# Walking Through a Minibinder for a Haloacid Dehalogenase

The target is a haloacid dehalogenase from Burkholderiales, and the binder is a 77-residue minibinder.

Target sequence: MDDLLTDYRPRLQRFLRASDFARSGAVITDLDGTAVHEVEGRVLLSRSVELGLQQVHAAGREVLINTLRFPLSIMRVFGADWRRASGSDMTVVSLKGSLVGRIVASQGGELAFEEVHAFTLTTQEVDEVLQGVRGLVEQGAQDLLVFFYPRRWQEGELIWTPDAQRIAPVQAKYRSASRVLSGGLPALEAALHAQPQCMVFLLIDAPQDRLMAYQHTAQTRFVTRQGVDKRSGALALAAHLRVSLADSIGAGDAETDTFLDEVGFAAIVGNQDVGFKGRVDTVRLPDAPAFGELLLSVAEAVR

Starting binder sequence: SIGGGLAIFIAIALMKYALKNMKSPKAQKIKKKLDKMDKYDNPEELEKKFGKDFIKEIKELQKEVKELKKDPSLDKQ

Every structure and every verdict below is computed; nobody has measured binding here.

The site on the target combines a helical stretch (E125, E128, V129, G132, G135, L136, Q139), strand residues (L202, T220, R221, V223) and nearby loops (K96, I204, D205, Q219, D229). The binder lays its helix 1 across this surface, with L6, F9, I10, L14 and Y17 all in contact. A second patch, D38, Y40 and D41, gathers around the target's R221.

Each mutant is compared with the parent, the best design so far.

## I10V + A13K + A18I

I'd call I10V + A13K + A18I neutral for binding the target, going by the prediction. The starting design remains the parent. All three positions are on helix 1. V10 still packs on the target's G132, as I10 did. A13 hardly contacts the target, whereas K13 hydrogen-bonds to the backbone of Q219 and packs on T220. I18 now packs on Q139. These added contacts bring no predicted gain, and the contacts don't say why.

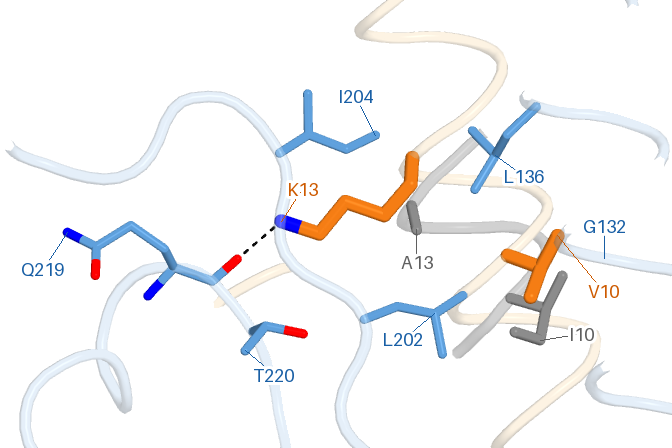
Close-up of I10V and A13K near target residues G132, Q219 and T220, with the old side chains in gray, the new ones in orange and the target in blue. The close-ups each come from a single predicted structure, whose polar contacts are dashed; the discussion ignores those that don't recur across predictions.

## F9I + I10V + D38N

Applied to the parent, F9I + I10V + D38N is predicted to be binding-neutral, so the parent stays. On helix 1, F9 packs on the target's R221; I9 does too, and adds V223. V10 again keeps G132. On helix 2, D38 bonds to R221 through its backbone, while N38 uses its side chain to bond to the backbone of T220 and packs on T220 and R221. Contacts are exchanged rather than simply lost, which may be why the prediction hardly moves.

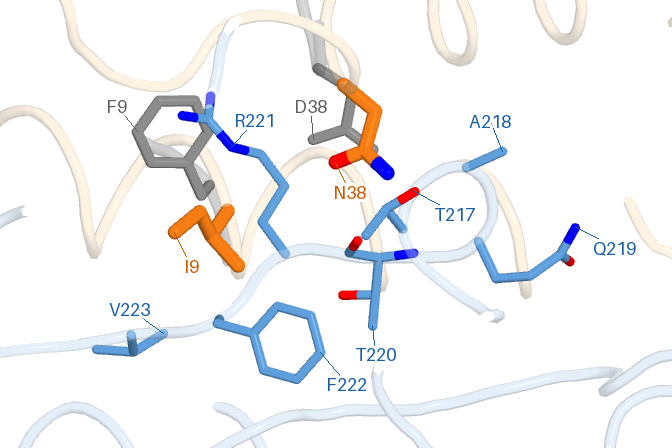
Close-up of F9I and D38N near target residues T220, R221 and V223.

## A18E + D41N

Entry note: the A18E + D41N variant of this binder is predicted to bind the target about as tightly as the parent, which is kept. E18 packs on Q139, which A18 only grazed. The loop residue D41 forms salt bridges with the target's K96 and R221, but it also sits close to D229, a like charge. N41 is uncharged and keeps only slight contact with R221. Losing both the attraction and the repulsion may roughly balance out, though the binder also shifts its pose, which blurs the comparison.

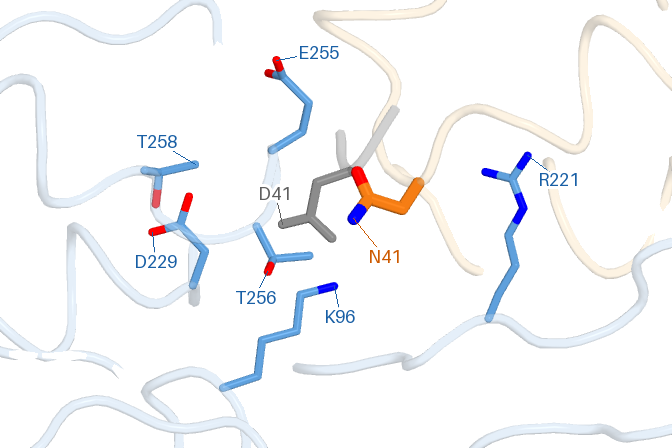
Close-up of D41N near target residues K96, R221 and D229.

## A13L + K20A + Y40H

A13L + K20A + Y40H appears to improve predicted binding to the target, and this mutant becomes the parent. L13 packs on L202 and Q219, where A13 made little contact. K20, further along helix 1, gives up its salt bridge with D143, and A20 only brushes Q219. In the loop, H40 keeps the backbone hydrogen bond to R221 that Y40 made. The larger nonpolar side chain at 13 plausibly helps by covering L202, but the three mutations aren't separated.

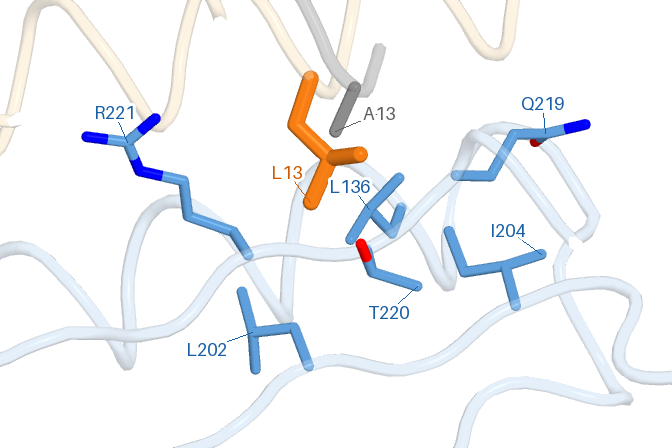
Close-up of A13L near target residues L136, L202 and Q219.

## A7V + D38E

For binding to the target, A7V + D38E is predicted to be harmful, and the parent stands. In the parent, A7 on helix 1 bonds to E128 through its backbone, and D38 makes both a backbone hydrogen bond and a salt bridge to R221. The mutant has no reliably modelled pose, so its new contacts can't be read. Both side chains grow while 38 keeps its negative charge, so extra size is one possible problem.

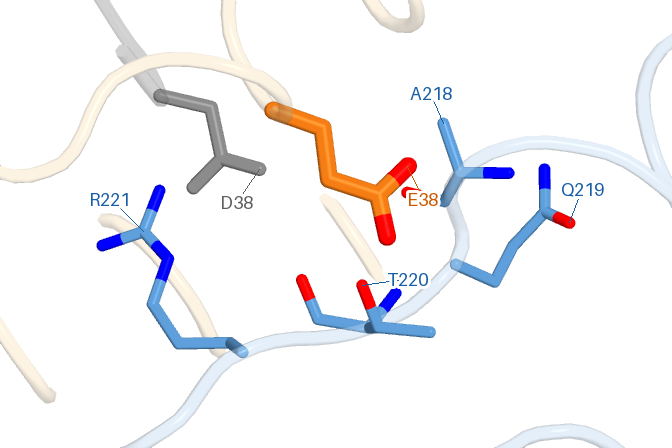
Close-up of D38E near target residues T220 and R221.

## L6R + D38R + P43S

I'd call L6R + D38R + P43S a heavy loser for binding the target, as predicted. The parent is unchanged. L6 packs on E125, E128 and V223 at the start of helix 1; D38 pairs with R221; P43, on helix 3, makes only light contact with Q226. Again the model settles on no trustworthy pose. D38R would set a positive charge where a negative one had met R221, so repulsion is a reasonable suspect, but the mutant can't apportion blame.

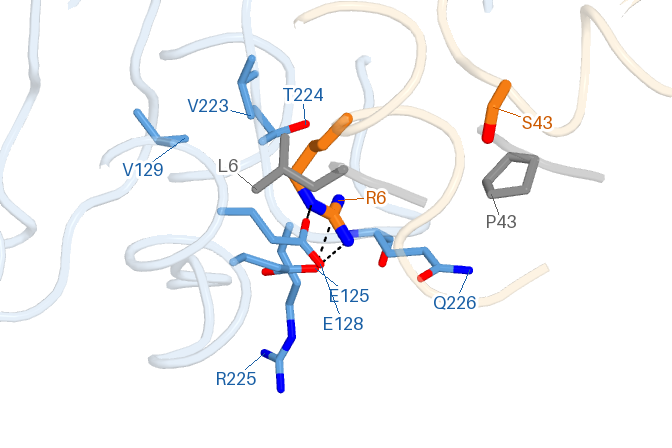
Close-up of L6R and P43S near target residues E125, E128, V223 and Q226.

## I10M + E45D

Applied to the parent, I10M + E45D strongly favors binding in the prediction, and it becomes the new parent. I10 packs on G132 alone; M10 reaches V129, G132 and L202. On helix 3, E45 sits near the target's D229, a like charge, while D45 makes no steady contact. The longer nonpolar side chain at 10 probably matters, but relief of the repulsion at 45 could contribute too. G4 also gains a backbone hydrogen bond to E128.

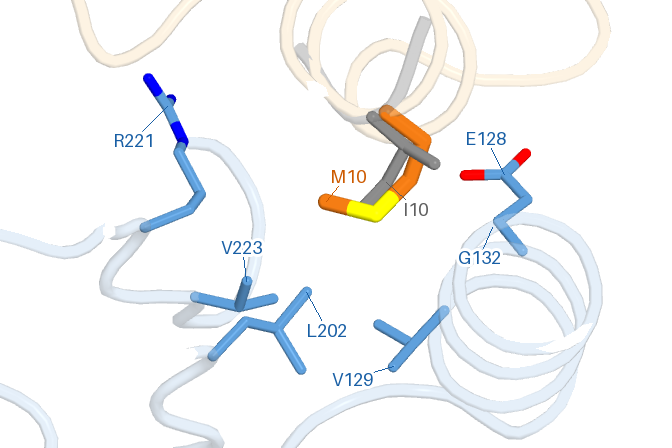
Close-up of I10M near target residues V129, G132 and L202.

## M10F + D38N

Entry note: the M10F + D38N variant of this binder is predicted to bind the target far less tightly than the parent, which is retained. F10 packs on the same V129, G132 and L202 as M10. N38 loses both the salt bridge and the backbone hydrogen bond to R221, leaving only weak contacts. The pose shifts, and G4, L6 and A7 lose their backbone hydrogen bonds to E128. A rigid aromatic ring may fit less well than flexible methionine, but the loss of charge at 38 is tangled up with it.

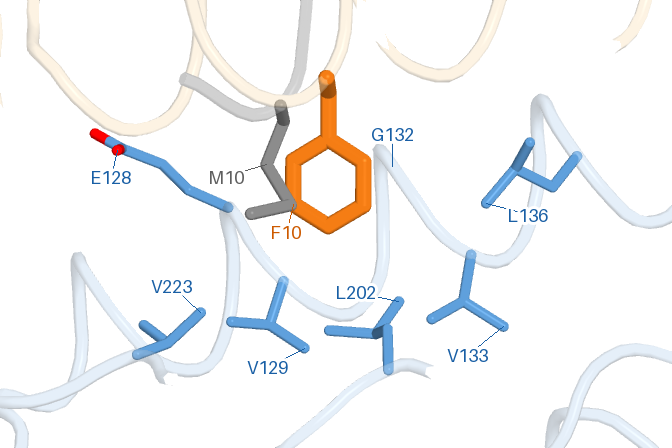
Close-up of M10F near target residues V129, G132 and L202.

## L6V + A20K

L6V + A20K appears to improve predicted binding to the target, and it becomes the parent. V6 keeps everything L6 had: packing on E125, E128 and V223, plus the backbone hydrogen bond to E128. K20 forms a salt bridge with the target's D205 and packs on Q219, which A20 only skimmed. K16 also gains a hydrogen bond to the backbone of A218, while L13 loses L136 and Y17 loses its bond to A141. The new charge pairing at 20 is the likeliest help, though L6V came along with it.

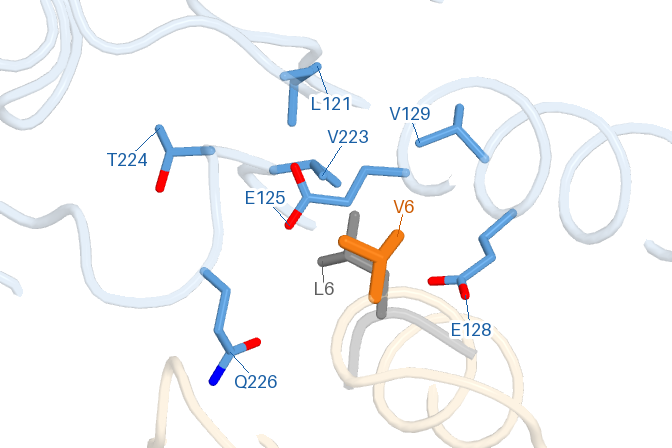
Close-up of L6V near target residues E125, E128 and V223.

## A7L + M10Q + E44S

For binding to the target, A7L + M10Q + E44S is predicted to be severely harmful, so the parent stays. L7 keeps A7's contacts with E128 and adds Q131. Q10 holds G132 but loses L202. On helix 3, E44 barely meets Q226, and S44 has no steady contact. Elsewhere, G4 and K16 lose hydrogen bonds. A polar side chain at 10 seems a poor match for L202, though A7L may share the damage.

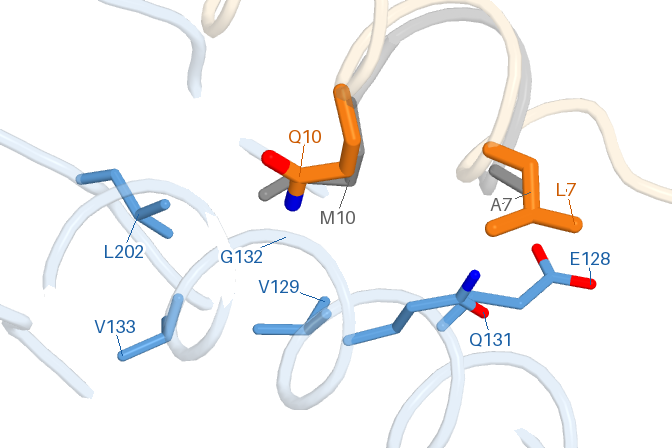
Close-up of A7L and M10Q near target residues E128, Q131, G132 and L202.

## G3L + L14G + D38E

I'd call G3L + L14G + D38E a predicted loser for binding the target; the parent holds. L3 makes no steady contact, and G3 had made little. L14 packs on G135 and L136 from helix 1; G14 has no side chain to do so, and offers only a backbone hydrogen bond to Q139. E38 keeps its backbone bond to R221 but loses the salt bridge. The lost nonpolar packing at 14 is a plausible cause, alongside the change at 38.

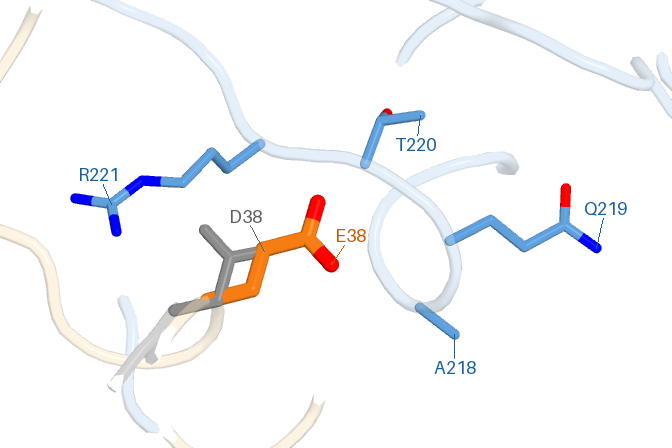
Close-up of D38E near target residues T220 and R221.

## F9L + L14V

Applied to the parent, F9L + L14V disfavors binding in the prediction, and the parent is kept. L9 still packs on R221 and adds a backbone hydrogen bond to it. V14 keeps L136 but trades G135 for G132. D38 loses its backbone bond to R221, and L13 swaps Q219 for I204. Valine's smaller side chain may fill the space at 14 less well, but F9L can't be ruled out.

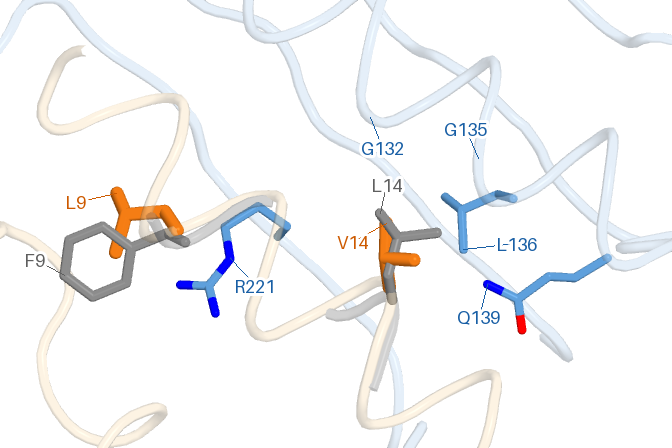
Close-up of F9L and L14V near target residues G132, G135, L136 and R221.

## G5A + K49A

Entry note: the G5A + K49A variant of this binder is predicted to bind the target about as tightly as the parent, which remains in place. A5, at the start of helix 1, packs on Q226, which G5 only touched. Residue 49, on helix 3, has no steady contact before or after. V6 gains V129 but loses its backbone hydrogen bond to E128, a trade that may explain the standstill.

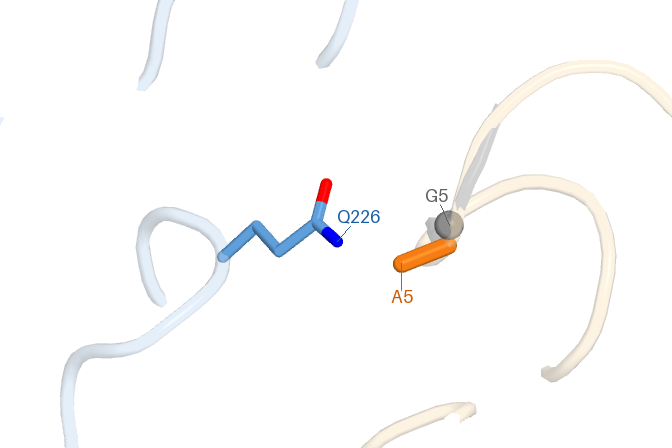
Close-up of G5A near target residue Q226.

## G5P + L14V + K69D

G5P + L14V + K69D appears to impair predicted binding to the target, and the parent is not replaced. P5 packs on Q226. V14 touches G132, G135 and L136, and residue 69, on helix 4, stays at the margin near Q139 despite its reversed charge. The contacts look no poorer, so they don't explain the drop.

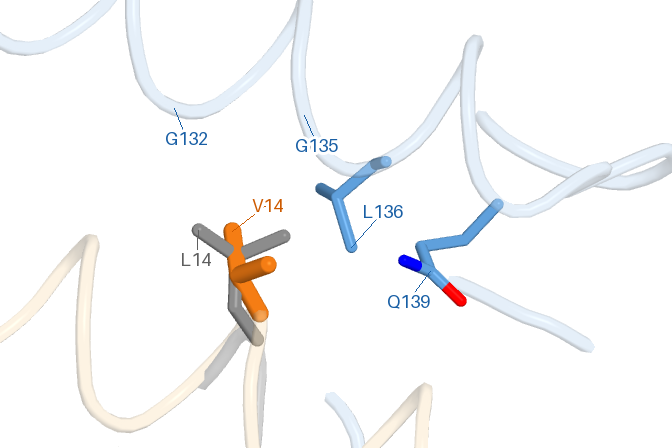
Close-up of L14V near target residues G132, G135 and L136.

## The final design

The best design is the L6V + A20K mutant. It differs from the start by L6V, I10M, A13L, Y40H and E45D, since position 20 has returned to lysine. It is predicted to bind far better than the starting design.

Final binder sequence: SIGGGVAIFMAILLMKYALKNMKSPKAQKIKKKLDKMDKHDNPEDLEKKFGKDFIKEIKELQKEVKELKKDPSLDKQ

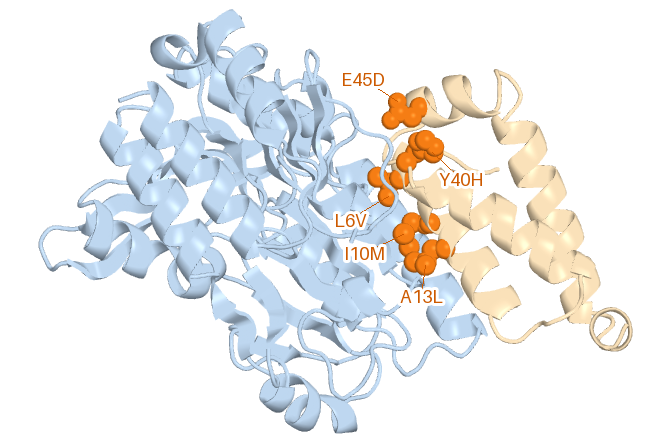
The whole final complex, with the target in pale blue, the binder in pale orange and the side chains that differ from the start as orange spheres.

## What this target wants from a binder

The predictions favor a nonpolar face on helix 1, set against the target's G132, G135, L136 and L202. Position 10 does best with methionine: valine was neutral in place of isoleucine, while the mutants carrying phenylalanine or glutamine fell far behind. Position 14 looks best as leucine, since every mutant with glycine or valine there did worse, always with other changes aboard. Leucine suits 13, and valine serves at 6. Position 7 is safest small, as both mutants that enlarged it lost ground in company.

Around R221, aspartate at 38 is the sound choice. Asparagine was neutral early on, before the salt bridge appeared, but it featured in a large loss later; glutamate and arginine appeared only in losing mutants. D41 matters less than its salt bridges suggest. Lysine at 20 can pair with D205.

What to avoid, with doubt wherever mutations came together, is a polar side chain at 10, a positive charge at 38 and a trimmed side chain at 14. More contacts alone do not promise a better prediction.